# Editing a nanobody against a glutaredoxin domain-containing protein

The target was a glutaredoxin domain-containing protein from Actinomycetota.

Target sequence: MSKRDLLVLCHPRCSTCKRALRWLDDHGIPYELRDIVRDNPSAEELAAWHRLSGLPIRRLFNTSGTLYREQGVRARLDAGMTDEECYGLLATSGMLVRRPLVVGDGLALVGFREREWEGRLL

Starting nanobody, numbered sequentially along the chain: QVQLVETGGGSVQAGDSLTLSCAASERLDDLRIMGWYRQVPGKEREPVAALYIKADKANYADSVEGRFTISRDNAKNTMYLRMSSLKPEDTAVYYCAARPRDDDWDFFLYWGQGTQVTVSS

In silico complex, binder last:
Amino acid sequence: MSKRDLLVLCHPRCSTCKRALRWLDDHGIPYELRDIVRDNPSAEELAAWHRLSGLPIRRLFNTSGTLYREQGVRARLDAGMTDEECYGLLATSGMLVRRPLVVGDGLALVGFREREWEGRLL
Amino acid sequence: QVQLVETGGGSVQAGDSLTLSCAASERLDDLRIMGWYRQVPGKEREPVAALYIKADKANYADSVEGRFTISRDNAKNTMYLRMSSLKPEDTAVYYCAARPRDDDWDFFLYWGQGTQVTVSS
């Protein structure tokens, strides 16, 4: 990456990721791609990106995914999983992590929200 | 499917200039990104320059900024890489790459076959 070291974690067959990549391309924003499933984030990476995002830990989970439902993640979160336990769980499979995930120096954006991306990346 | 054909490679001396061409099988305005990568044997392909079509904006690797210029000719469906002040470190196979606007796509770029650039000291 040249001017801005952005890394985008995406799943190739995700429609939201496709829209996000098109948005970045159409605005001429360079980035590196990382397959969020094949090359999933570590617990250490997730902890760092969670802190940068400023979001509640629940926002890092792909709540619409089959794996989220099958593993009863909502109930486990309601029962009081710590942030550290959440990072460990998220690190077991990239299918649990909300995507697209954009990380750069000093920022982490979770999910594609066009107005947020306009404010943070343009 | 986008087909890309590179031409213009060759052997030159350090300090020389060389221009590469990439002819596309589609209109350039039907692409999102068009660009150049290069590869030294035993290493991964690395990006050199990219043209973001809708933004009309170029991006360059730090190692070539100020020396290389990407441009296009829409009437010929051709992209160019003008390489100036060439160094032996620029020796590589240069690949043209593109991402179409309407691809039902994964993460792939479409690639040309490559053209060799050799810079002697």

Every structure and every effect on binding described here was predicted by computation, and none was measured.

## 1. A55N

The CDR2 edit A55N was far inferior by the score to the starting design, which served as the template and was kept. The alanine had rested against H27 on a target helix, whereas the variant could not be placed on the target reliably. A larger, polar side chain may have fitted poorly where a methyl group had sufficed.

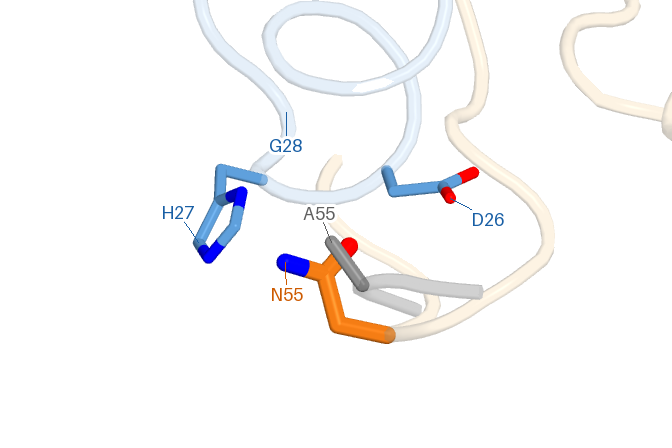
A55N overlaid on the template's pose near target D26, H27 and G28, with the old side chain gray, the new one orange and target residues blue. The close-ups each come from a single predicted structure, whose polar contacts are dashed; the discussion ignores those that don't recur across predictions.

## 2. D102E

With D102E in CDR3, the score was essentially unchanged, and the edit was not adopted. Neither the aspartate nor the longer glutamate made a lasting contact with the target. Elsewhere, binder Y52 picked up target I29, to no evident benefit.

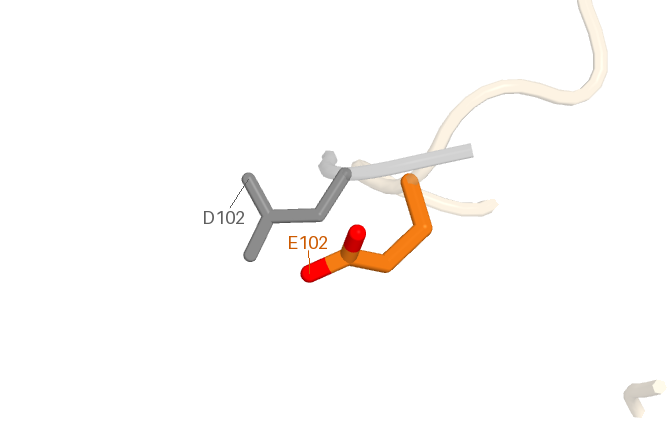
D102E, with no target residue near enough to be drawn.

## 3. F107L

F107L, also in CDR3, left the variant level with the template, which stayed in place. The phenylalanine had covered target C10, L33 and D35 on the strands, H11 and P12 in a loop, and L21 on a helix. Leucine held none of these consistently. The contacts did not explain why so broad a loss cost so little.

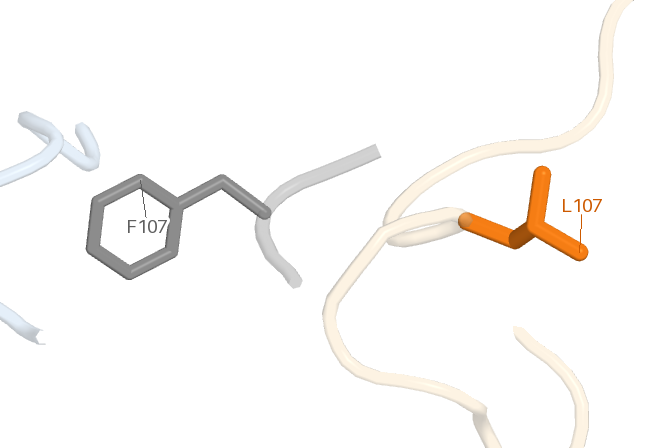
F107L, with the old binder overlaid on the new pose and no target residue within drawing range.

## 4. R101F

The score put the CDR3 edit R101F far below the template, and it was discarded. The arginine had only grazed target R22, yet with phenylalanine there was no dependable model of the complex. That faint contact did not account for the result. Possibly an aromatic ring suited the charged surroundings poorly or changed the shape of the loop.

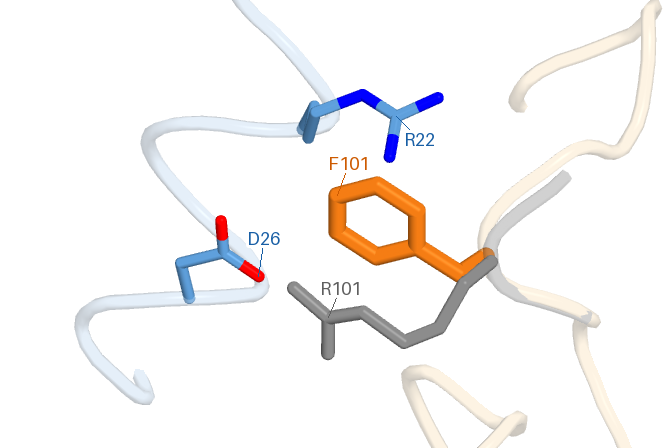
R101F overlaid on the template's pose, beside target R22 and D26.

## 5. R32N and R99Y

R32N in CDR1 and R99Y in CDR3 together were greatly inferior by the score, so neither was kept. Both arginines had formed salt bridges with D25 on the target helix. Binder R32 had also lain against the like-charged target R22, and R99 had hydrogen-bonded to target Y31. The variant's position on the target was uncertain. Leaving D25 without either positive partner was a plausible cause, although the two edits could not be separated.

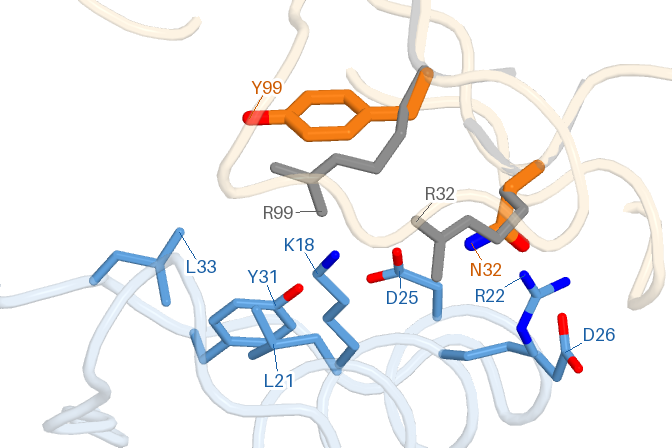
R32N and R99Y overlaid on the template's pose, with target K18, L21, R22, D25, D26, Y31 and L33.

## 6. I33M

I33M in CDR1 proved superior by the score and became the template. Isoleucine had pressed against target D25, while methionine only brushed it. Binder R99, meanwhile, settled more closely against target D25 and Y31. The gain may therefore have been indirect, with the flexible, unbranched methionine leaving the arginine more room.

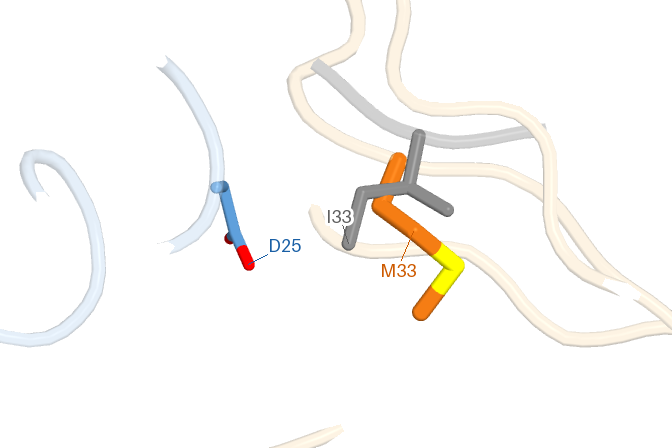
I33M next to target D25.

## 7. R32H and A55K

Pairing R32H in CDR1 with A55K in CDR2 gave a far inferior score, and the I33M template stood. Binder R32 had bridged to target D25 and A55 had touched target H27, but the variant had no trustworthy placement. Histidine, being mostly neutral, would replace the salt bridge poorly. Lysine at 55 may have been too large, as asparagine seemed to be, but either edit could have been responsible.

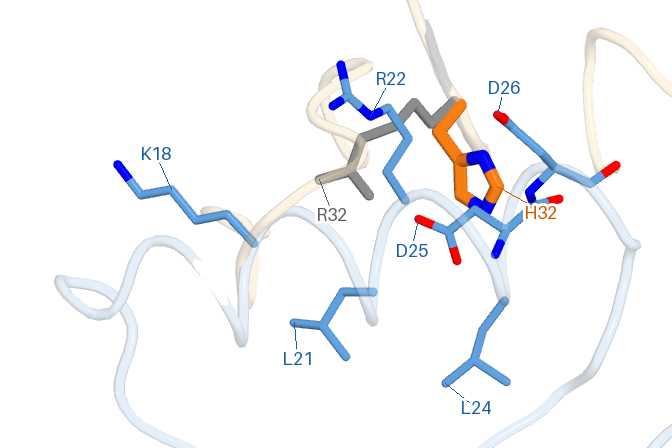
R32H overlaid on the template's pose, among target K18, L21, R22, L24, D25 and D26.

## 8. D106W

By the score, the CDR3 edit D106W was superior, and it joined I33M in the template. The aspartate had hardly reached target P12. Tryptophan lay against P12 and against C17, K18 and L21 on the target helix, and it hydrogen-bonded to the P12 backbone. The indole probably suited this patch because it could cover nonpolar surface while donating a hydrogen bond. Binder F107 also gained contact with target D35, while R99 lost some close contact with target D25.

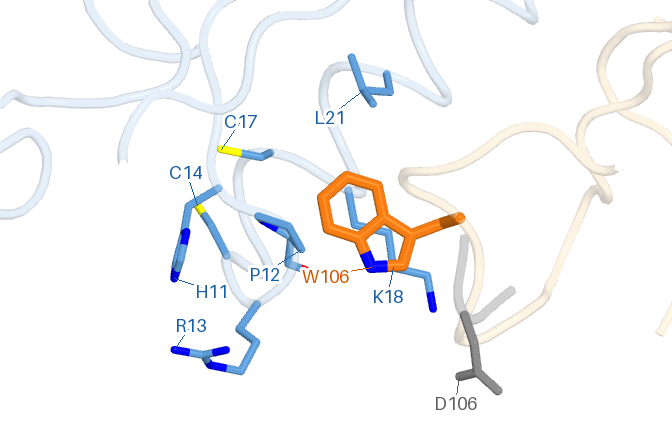
D106W, with the old binder overlaid on the new pose, among target H11, P12, R13, C14, C17, K18 and L21.

## 9. F107W

F107W in CDR3 made no real difference to the score and was not carried forward. Tryptophan retained the phenylalanine's contacts with target C10, H11, P12, L33 and D35 and extended to R34. The site appeared to have room for a larger ring without rewarding it.

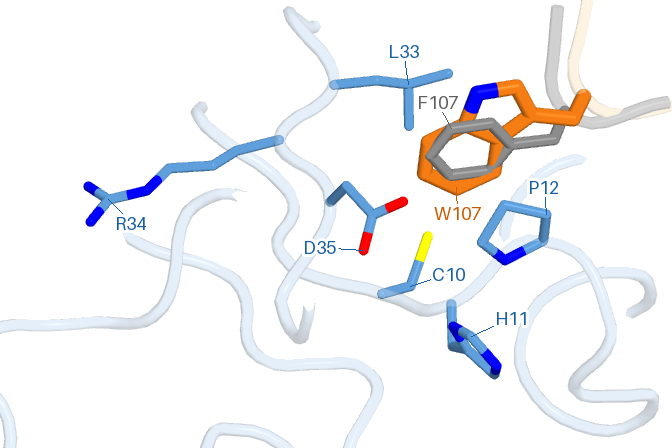
F107W beside target C10, H11, P12, L33, R34 and D35.

## 10. K54Y and R99Q

The variant combining K54Y in CDR2 with R99Q in CDR3 was markedly inferior by the score and was dropped. Binder K54 had formed a salt bridge with target D26, and R99 had paired with target D25 and hydrogen-bonded to Y31. With both made neutral, the complex could not be modelled with confidence. The adjacent aspartates probably needed positive partners, though the share of each edit was unknown.

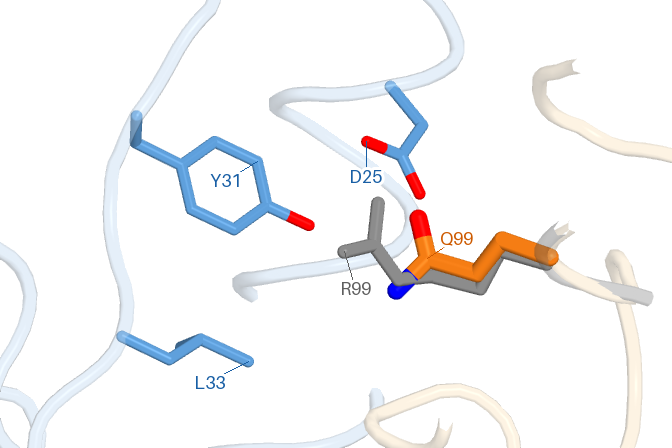
R99Q overlaid on the template's pose, near target D25, Y31 and L33.

## 11. A55Y and F107M

A55Y in CDR2 with F107M in CDR3 scored far below the template, which was retained. No reliable arrangement replaced the contact of A55 with target H27 or those of F107 around target P12 and L33. Suspicion fell more on the tyrosine, since every enlargement of A55 had accompanied a steep drop while position 107 had tolerated other side chains. This variant could not settle the question.

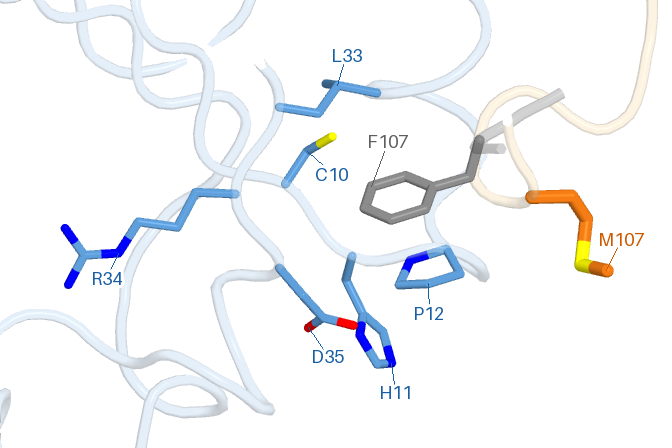
F107M overlaid on the template's pose, with target C10, H11, P12, L33, R34 and D35.

## 12. R32K and Y52G

R32K in CDR1 together with Y52G in CDR2 was also far inferior by the score, and the template did not change. The variant found no well-defined position on the target. Lysine preserved the charge that binder R32 had offered target D25, but glycine removed the whole ring that had spanned target D25, G28 and P30. The missing ring seemed the likelier cause, although neither edit was made alone.

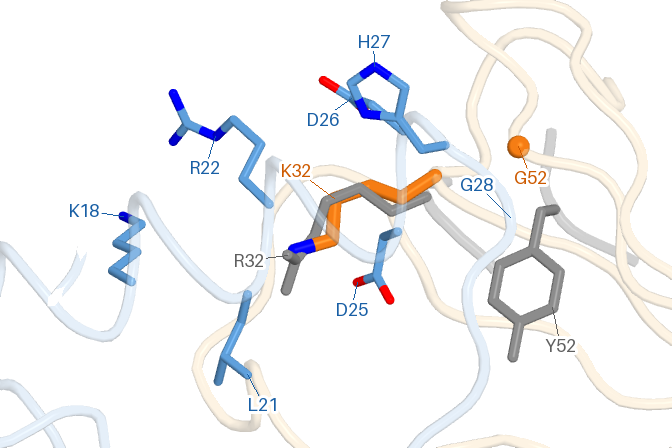
R32K and Y52G with target K18, L21, R22, D25, D26, H27 and G28.

## 13. N59Y and F107L

The combination of N59Y in CDR2 and F107L in CDR3 was inferior by the score and was set aside. Tyrosine touched target M1 and P30, just as asparagine had. Leucine kept target P12 and L33 but lost C10, H11 and D35. That smaller footprint may have mattered in this template, although F107L alone had been neutral in the starting design.

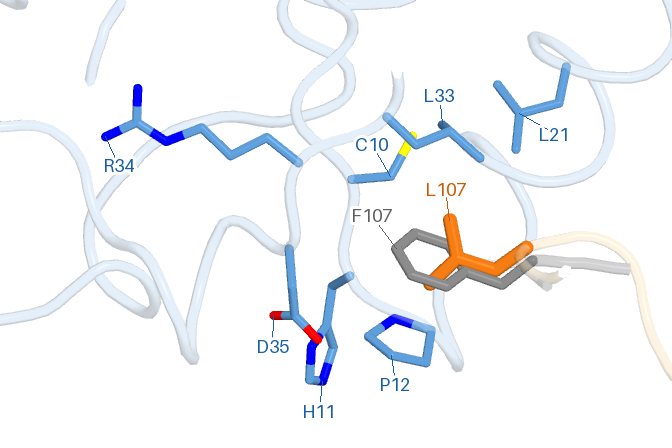
F107L among target C10, H11, P12, L21, L33, R34 and D35.

## 14. R32S and N59Y

R32S in CDR1 with N59Y in CDR2 came out superior by the score, and both edits entered the template. Serine exchanged the salt bridge to target D25 for a hydrogen bond and no longer lay against target R22. Tyrosine kept target M1 and P30, and this time also reached G28 and hydrogen-bonded to its backbone. Elsewhere, binder W106 gained target C10, F107 lost target H11, and R101 came close to the like-charged target R22.

Either edit, or both, could have supplied the gain. The result did show that position 32 could do without a positive charge, at least with R99 still paired to target D25.

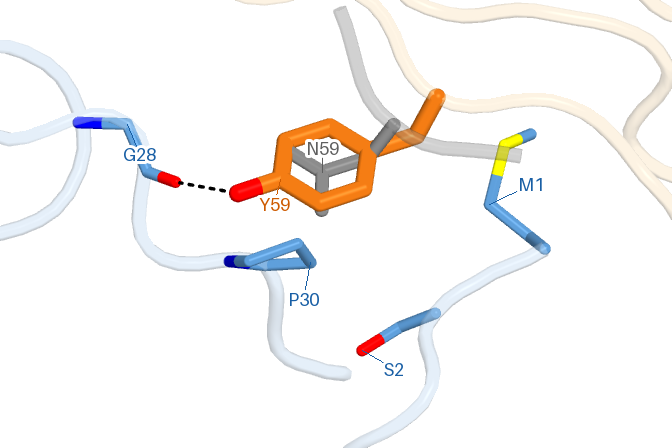
N59Y near target M1, S2, G28 and P30.

## 15. R99M

On its own, the CDR3 edit R99M was far inferior by the score, and arginine was retained. It had provided a salt bridge to target D25 and a hydrogen bond to target Y31. Methionine is long and flexible but could replace neither, and the modelled complex became unreliable. This pointed to the charged head group as the part that mattered, consistent with the paired variants carrying tyrosine or glutamine here.

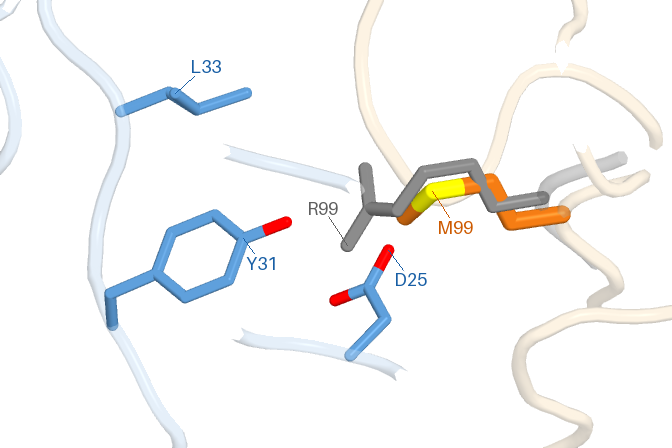
R99M beside target D25, Y31 and L33.

## 16. Y52M

Y52M in CDR2 yielded a much inferior score and was not kept. Methionine still touched target G28 and P30 but lost D25, and binder A55 lost its contact with target H27. The broad, rigid tyrosine ring may have held CDR2 against the end of the target helix, which would also fit the result with glycine.

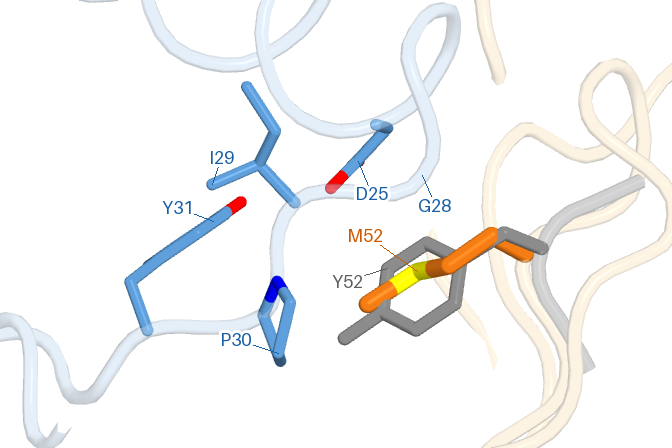
Y52M with target D25, G28, I29, P30 and Y31.

## The best design

The best design was variant 14, carrying R32S, I33M, N59Y and D106W. It was far superior to the start by the score, and its interface was predicted with confidence.

Final sequence: QVQLVETGGGSVQAGDSLTLSCAASERLDDLSMMGWYRQVPGKEREPVAALYIKADKAYYADSVEGRFTISRDNAKNTMYLRMSSLKPEDTAVYYCAARPRDDDWWFFLYWGQGTQVTVSS

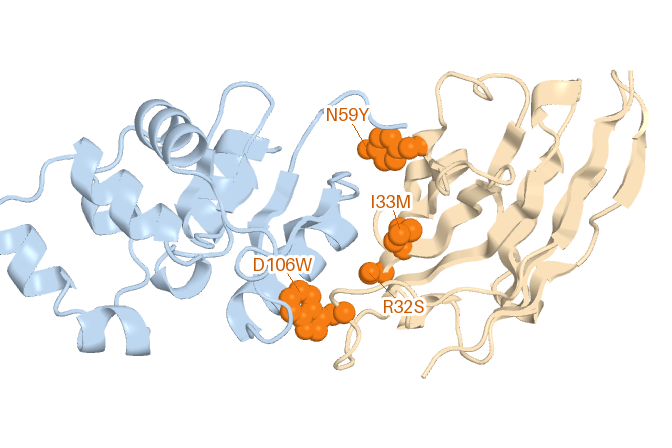
The whole final complex, with the target pale blue, the binder pale orange and the side chains that differ from the start as orange spheres.

## What the predictions favored for this target

The predictions favored positive partners for the target's helical D25 and D26. Binder R99 at D25 had the clearest support, while the evidence for K54 at D26 came from a paired edit. Arginine was also preferred to phenylalanine at binder 101, and in the final model it bridged to target D26 despite lying near R22. In that model, binder D102 paired with target K18 and R22. Around target D25, a small hydrogen-bonding serine served at binder 32, and methionine was preferred to isoleucine at 33.

Aromatic side chains were favored on either side of this charged centre. Binder Y52 and Y59 covered the target loop at G28 and P30, although Y59 brought a gain only alongside S32. Binder W106 covered the patch around target P12, C17 and L21 and added a backbone hydrogen bond. Next to it, phenylalanine or tryptophan served equally at binder 107.

The changes to avoid were neutralizing binder R99, putting phenylalanine at 101, removing the ring of Y52, and enlarging A55 where it faced target H27.